# An antibody Fv against a Rhagoletis DSP1-like protein

The surface covered by this antibody Fv ran across the helices of a high mobility group protein, DSP1-like, from Rhagoletis, and took in an arginine-bearing loop near the N-terminus. It mixed exposed aromatic rings with charged, mostly basic, side chains.

The target sequence, possibly a single domain of the protein: MDPIAPKRSLSAFFWFCNEERSKVKAANPEYGFGDIAKELGRKWSNVDPEVKQRYVLLAEKDKARYDREMTEFKTSGKIPTK

The starting Fv: VH: EVQLQESGAELMKPGASVKISCKATGYTILDYFMEWIKQRPGHSLEWIGEINPKLEAAYYNEKVKGKVTFTADASSNTAYMQLSSLTSEDSAVYYCARGDGYMEYWGQGTTLTVSS VL: DIELTQSPATLSVTPGDSVSLSCRASQSVSMYLHWYQQKSHESPRLLIKYAKTLASGIPSRFSGSGSGTDFTLSINSVETEDFGVYFCQQSNSHPFTFGGGTKLDIK

The predicted pose of the binder on its target:
Amino acid sequence: MDPIAPKRSLSAFFWFCNEERSKVKAANPEYGFGDIAKELGRKWSNVDPEVKQRYVLLAEKDKARYDREMTEFKTSGKIPTK
Amino acid sequence: EVQLQESGAELMKPGASVKISCKATGYTILDYFMEWIKQRPGHSLEWIGEINPKLEAAYYNEKVKGKVTFTADASSNTAYMQLSSLTSEDSAVYYCARGDGYMEYWGQGTTLTVSS
Amino acid sequence: DIELTQSPATLSVTPGDSVSLSCRASQSVSMYLHWYQQKSHESPRLLIKYAKTLASGIPSRFSGSGSGTDFTLSINSVETEDFGVYFCQQSNSHPFTFGGGTKLDIK
Repeated sequence: MDPIAPKRSLSAFFWFCNEERSKVKAANPEYGFGDIAKELGRKWSNVDPEVKQRYVLLAEKDKARYDREMTEFKTSGKIPTK
Repeated sequence: EVQLQESGAELMKPGASVKISCKATGYTILDYFMEWIKQRPGHSLEWIGEINPKLEAAYYNEKVKGKVTFTADASSNTAYMQLSSLTSEDSAVYYCARGDGYMEYWGQGTTLTVSS
Repeated sequence: DIELTQSPATLSVTPGDSVSLSCRASQSVSMYLHWYQQKSHESPRLLIKYAKTLASGIPSRFSGSGSGTDFTLSINSVETEDFGVYFCQQSNSHPFTFGGGTKLDIK
């Protein structure tokens, strides 16, 4: 069993989906996976550039976190966690 | 044991649509990205895109935009890829793989043949 | 898109030889490069993740090195079950991309 590696960073789009998913579901309780995914894609395509930039910055921060954690994991990460 | 079981081989006519399933056992699909990969005979592997079932969101390679749709069903622990408007260029083996950047577990592959 | 160029395209060896396979990225992928083996009529199998970390169940004769743009997969004393095609793959940025492969053939 491999040691637990740091969680992969999310792109701006996936960060947007992470924050917007529950709103789409609440507004559309009958939606299934395909309907939710389509709506999230549509909303992202129409997102205000200022809002889009916030998610770009969030993704950049998350990538920096991932790079830092992966550097530390590779330095010590040969030891099994369980 | 983690396993990914894909649906069986498909023989299709041009213009049709097909839906390939990937049933996961040994883990919940909500915890990982699912990757989809295409391999034409004699060619390298081509990344089609990925789905995050928890976020209910998908990212597609620009080269397949409009051709491919990913979905997932948490209750059956199954991911799906639908290909539309099939052409001979879509004839390939299609793999699902559990992703976390790298792809540790792979389905057995689904051979799709689109005959003229 | 980040292009991964693998060399050589084909490598013919006898069992017991040691080999090195190259993967060069068109721009830095940091440590986010992974190696796979694919045998005829089989799914790819993960060998190395994050440039150097051996995947579970992979023999220690396999090793990986490199970072940034230049990466190497080494096989110390090739065994008959090692023949097949080897691919590198990057997960640094979308879209994820694969190299063209190196075929390891029996001489």

All structures and effects were computed by predicting and assessing each complex; none was measured. Each design was built on the best so far, the incumbent, and compared with it. Binder residues carry VH or VL and are numbered sequentially along each chain; other residues are the target's.

## The heavy-chain loops

The first design combined VH p.Gly101Asn and p.Tyr102Lys in CDR-H3 with VL p.Ser91Asp in CDR-L3. The glycine grazed Arg8, and the other two made no steady contact. On this prediction, the trio strengthened binding, and it became the incumbent. VH Asn101 hydrogen-bonded to Tyr66 and the backbone of Pro6, and rested against Arg8 and Tyr66. As the only newcomer touching the target, it was the likeliest contributor, but it was never tested alone.

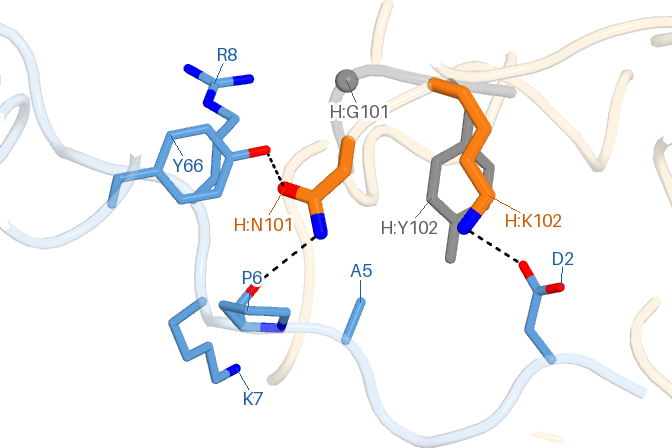
VH p.Gly101Asn and p.Tyr102Lys near Pro6, Arg8 and Tyr66, with old side chains gray, new ones orange and target residues blue. Only one of the repeated predictions is pictured each time, with dashes for its possible hydrogen bonds; only those that persist from model to model count as bonds in the text.

Next came VH p.Phe33Asp, VH p.Lys54Asp and VL p.Ser56Ile. VH Phe33, in CDR-H1, lay against Arg8, Leu10 and Phe14; VH Lys54 brushed Arg21, and VL Ser56 had no steady partner. Predicted affinity worsened sharply. VH Asp33 formed a salt bridge with Arg8 but left Leu10 and Phe14, VH Asp54 still only brushed Arg21, and VL Ile56 met Met1 and Asp2. Losing the ring's nonpolar contacts plausibly outweighed the new charge pair, though the replacements were not separated.

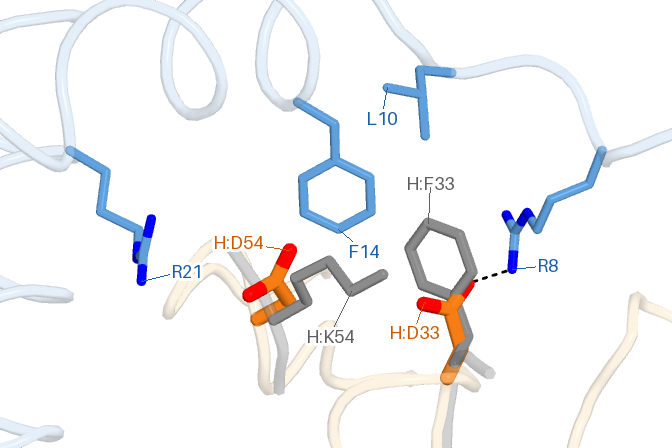
VH p.Phe33Asp and p.Lys54Asp with Arg8, Leu10, Phe14 and Arg21.

## CDR-L3 and CDR-L1

VL p.His94Asp replaced a CDR-L3 ring that, in the incumbent, leaned on Phe14. Afterwards, the binder was expected to hold the target far more loosely. The complex could not be modelled with confidence, so there were no new contacts to read. Perhaps the site needed a ring, or tolerated another carboxylate poorly with VH Glu35 and VH Glu50 already engaging Arg8.

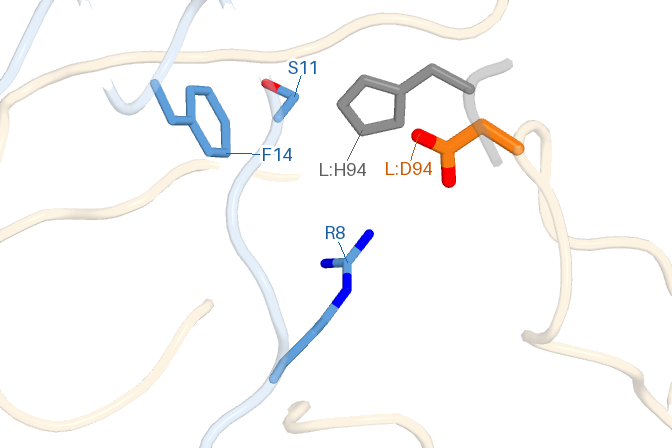
VL p.His94Asp with Arg8, Ser11 and Phe14.

VL p.Tyr32Met altered a CDR-L1 residue that packed against Tyr66 and hydrogen-bonded to Asp67. The model suggested that this severely hindered recognition. Methionine still reached Tyr66 but had no hydroxyl for Asp67. VH Asn101 also lost its hold on Tyr66, and VH Glu56 its salt bridge to Lys25, so the tyrosine may have helped seat the whole Fv.

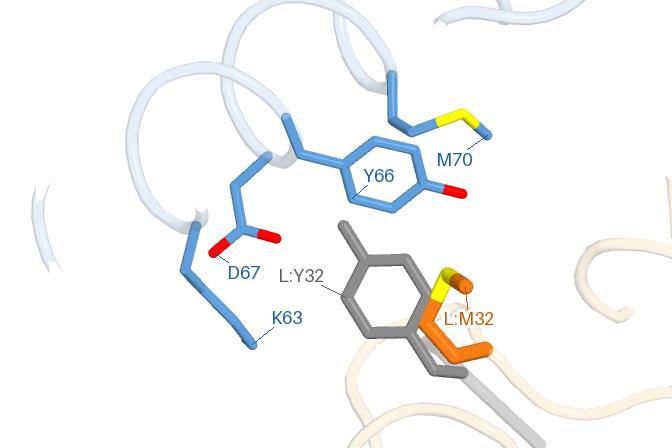
VL p.Tyr32Met with Lys63, Tyr66, Asp67 and Met70.

## CDR-H2 and the loops around it

Another design joined VH p.Asn52Thr with VL p.Ser56Gly and VL p.Asn92Thr. VH Asn52 sat against Phe14, VL Asn92 hydrogen-bonded to Lys63, and VL Ser56 lacked a steady contact. This variant was predicted to bind much less strongly than the incumbent. No reliable pose emerged. Shortening either asparagine to a β-branched residue could have disturbed its contact, but the cause remained unresolved.

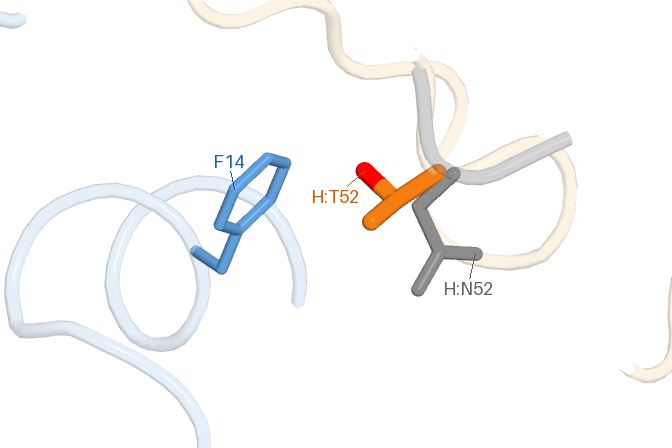
VH p.Asn52Thr beside Phe14, with the variant laid onto the earlier design's pose.

VH p.Ile51Val and VH p.Asn52Ile were then combined with VL p.Phe96Tyr. The original residues touched the target's Phe33, Phe14 and Arg8, respectively. The computed outcome was a decline in binding. Both VH positions kept their partners and VL Tyr96 hydrogen-bonded to Arg8, but VH Leu55 came away from Phe14. A small rearrangement of CDR-H2 might explain the loss, without implicating any one replacement.

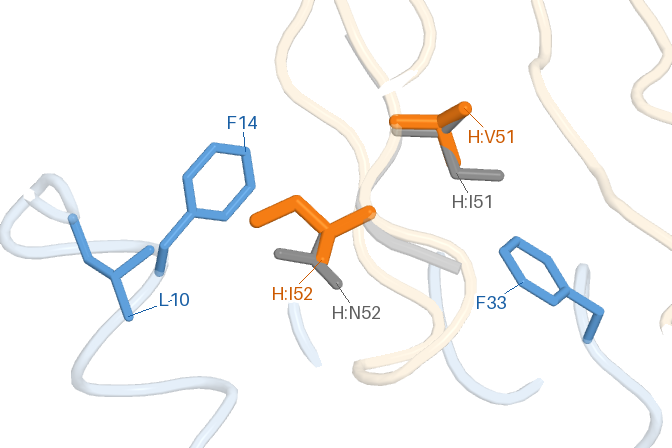
VH p.Asn52Ile and p.Ile51Val with the target's Leu10, Phe14 and Phe33.

The following design carried VH p.Phe33Arg, VH p.Ala58Tyr and VL p.Tyr50Asp. VH Phe33 covered Arg8, Leu10 and Phe14, while VH Ala58 skimmed Phe13 and Phe14. VL Tyr50 lay along Met70 and Lys74, with a backbone hydrogen bond to the latter. By the prediction, binding became much weaker, and the Fv had no dependable placement. Two contacting rings had gone and a positive charge had been introduced near Arg8; any of these, or the added bulk at VH 58, could have mattered.

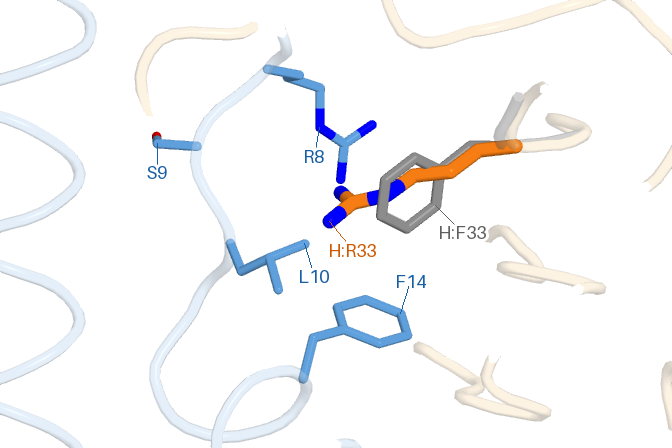
VH p.Phe33Arg with Arg8, Ser9, Leu10 and Phe14, the variant laid onto the earlier design's pose.

VH p.Asn52Tyr changed the asparagine against Phe14 on its own. Predicted affinity was about maintained, and the incumbent stayed. Tyrosine also packed against Phe14, so the position apparently had room for a ring without profiting from it. The amide was evidently dispensable, though this did not settle whether threonine or isoleucine had done harm.

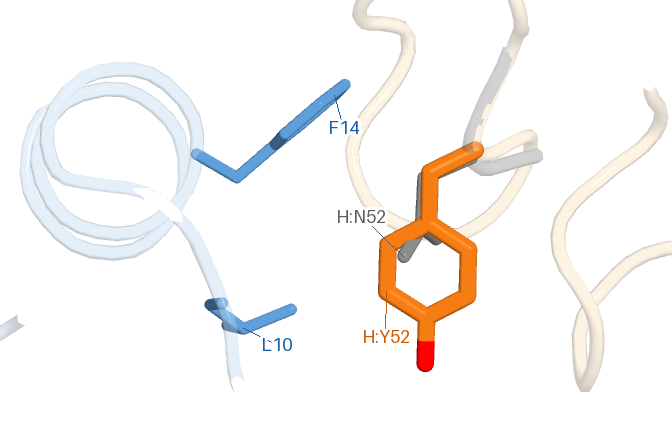
VH p.Asn52Tyr with Leu10 and Phe14.

VH p.Glu56Asp shortened a side chain that formed salt bridges with Arg21 and Lys25 and lay against Arg21, Ile36 and the target's Phe33. The modelled grip was looser than the incumbent's. Aspartate kept the Arg21 bridge and touched both hydrophobic residues, but lost Lys25 and the packing along Arg21. Glutamate's extra methylene probably let one carboxylate serve both basic residues.

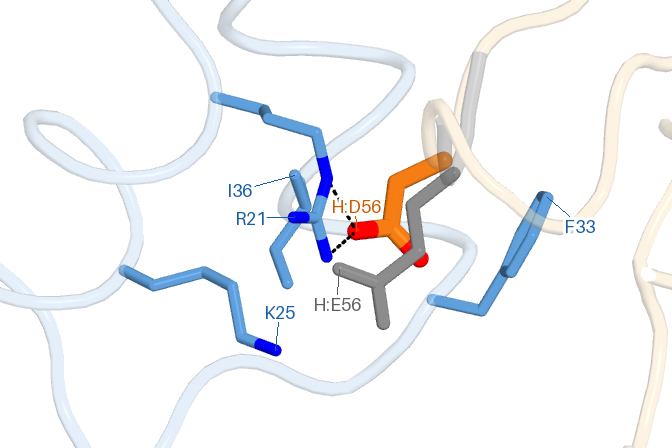
VH p.Glu56Asp with the target's Arg21, Lys25, Phe33 and Ile36.

## The cradle around Arg8

VH p.Glu50Asp trimmed a CDR-H2 residue that paired with Arg8 and rested on Phe14. The model indicated poorer recognition. The salt bridge survived, but the Phe14 contact did not; elsewhere, VH Asp100 met Arg8 and VL Met31 left Lys74. Charge alone seemed insufficient without glutamate's reach.

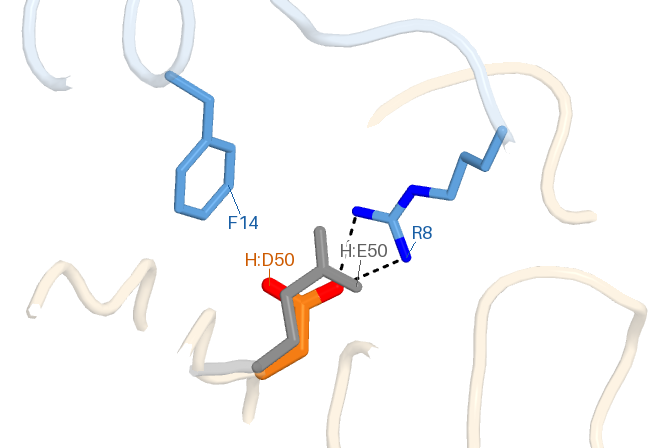
VH p.Glu50Asp with Arg8 and Phe14.

VH p.Glu50Ser took both length and charge from that same partner of Arg8 and Phe14. This variant was computed to bind less strongly than the incumbent. Serine hardly reached either residue. Together, the two results suggested that a full-length side chain was needed here.

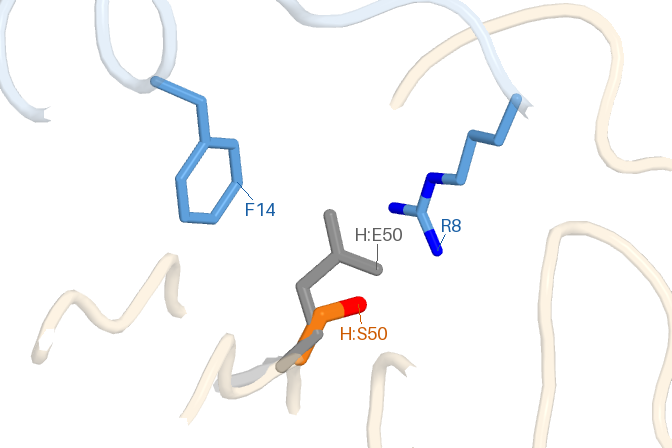
VH p.Glu50Ser with Arg8 and Phe14.

VL p.His94Tyr put a larger ring in place of the histidine against Phe14. The predicted result was an improvement in binding, and this design became the incumbent. Tyrosine hydrogen-bonded to Arg8 and packed against Ser11, although VH Glu56 no longer packed along Arg21, nor VH Asn101 against Tyr66. Set beside the aspartate result, this pointed to a preference for a long, neutral ring with a polar tip.

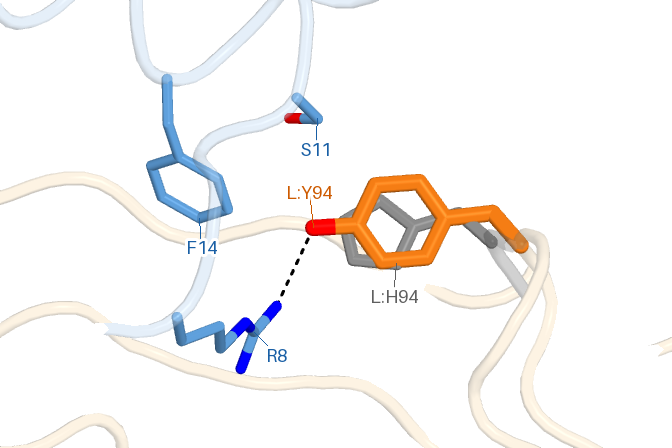
VL p.His94Tyr with Arg8, Ser11 and Phe14.

## The CDR-L2 edge

VL p.Lys52Asp reversed the charge of a residue with no steady contact, which in the starting complex had lain near Lys74. On this prediction, binding grew stronger, and the replacement was carried forward. VL Asp52 formed a salt bridge with Lys74, while VL Met31 lost that lysine and VH Glu56 settled back against Arg21. Turning a possible repulsion into an attraction was the likely reason.

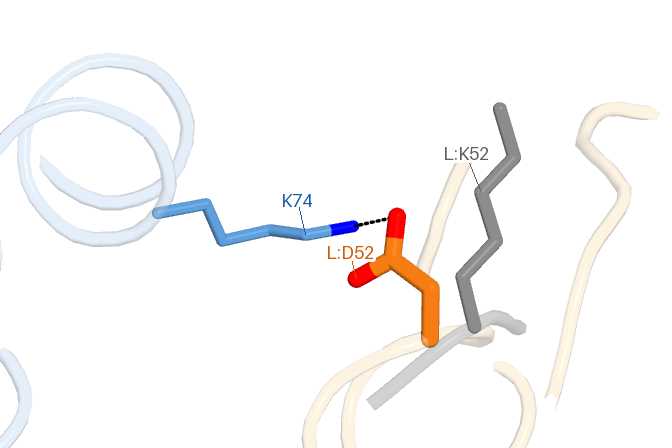
VL p.Lys52Asp with Lys74.

VL p.Lys49His changed a framework residue beside CDR-L2 that had no lasting contact with the target. Predicted affinity was essentially unchanged, so the lysine stayed. Histidine found no steady partner either, which presumably explained the indifference.

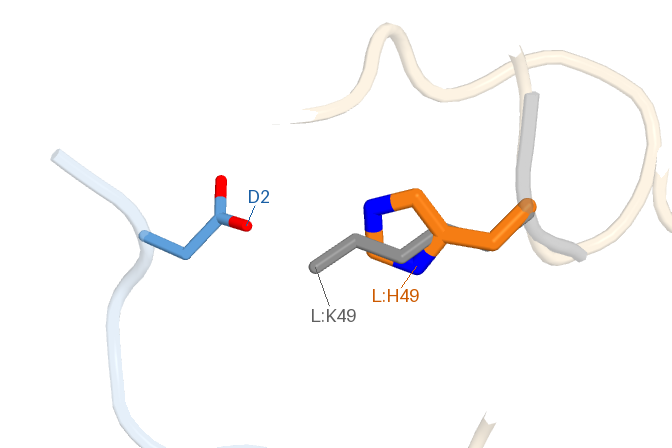
VL p.Lys49His with Asp2.

VL p.Ser56Leu enlarged a residue that only grazed Asp2. The binder was expected to hold on about as tightly as the incumbent, which was retained. Leucine made only glancing contact with Met1 and Asp2, probably too peripheral to matter.

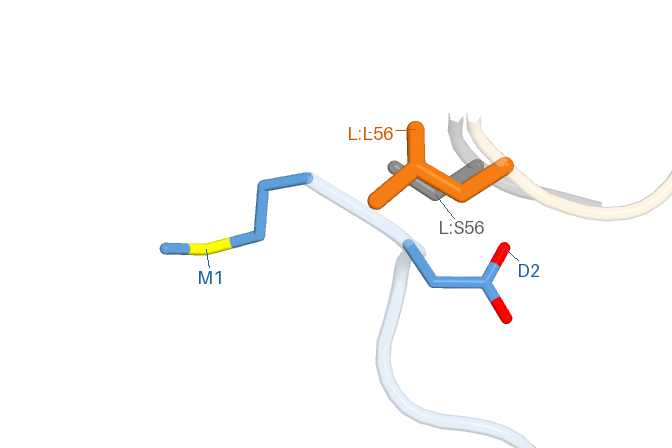
VL p.Ser56Leu with Met1 and Asp2.

## The interface as a whole

The best design carried VH p.Gly101Asn and p.Tyr102Lys with VL p.Ser91Asp, p.His94Tyr and p.Lys52Asp. It was predicted to bind far better than the starting Fv, with a confidently modelled interface.

Its sequence: VH: EVQLQESGAELMKPGASVKISCKATGYTILDYFMEWIKQRPGHSLEWIGEINPKLEAAYYNEKVKGKVTFTADASSNTAYMQLSSLTSEDSAVYYCARGDNKMEYWGQGTTLTVSS VL: DIELTQSPATLSVTPGDSVSLSCRASQSVSMYLHWYQQKSHESPRLLIKYADTLASGIPSRFSGSGSGTDFTLSINSVETEDFGVYFCQQDNSYPFTFGGGTKLDIK

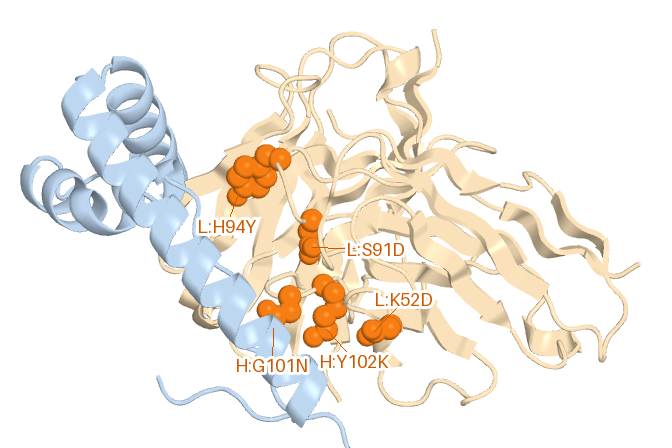
The final complex, with the target pale blue, the binder pale orange and side chains that differ from the start as orange spheres.

The predictions favored surrounding Arg8 with acids and rings: VH Glu35 and Glu50 for its charge, VH Phe33 and VL Phe96 for packing, and VL Tyr94 for a hydrogen bond. The patch around Phe14 took largely nonpolar cover from VH Phe33, Leu55, Ala57 and Tyr59, with either asparagine or tyrosine at VH 52. Arg21 and Lys25 called for a long acid at VH 56.

On the helix running from Lys63 to Lys74, the predictions favored tyrosine at VL 32 for Tyr66 and Asp67, and an acid at VL 52 for Lys74. VH Asn101, VL Asn92 and VL Tyr50 added hydrogen bonds there, though none was tested alone.

The changes to avoid were shortening the glutamates at VH 50 and 56, placing aspartate at VL 94 and giving up the tyrosine at VL 32. Replacing VH Phe33 with a charged residue also looked risky, on the evidence of combined replacements only. The single replacements tried at VL 49 and 56 offered no predicted gain.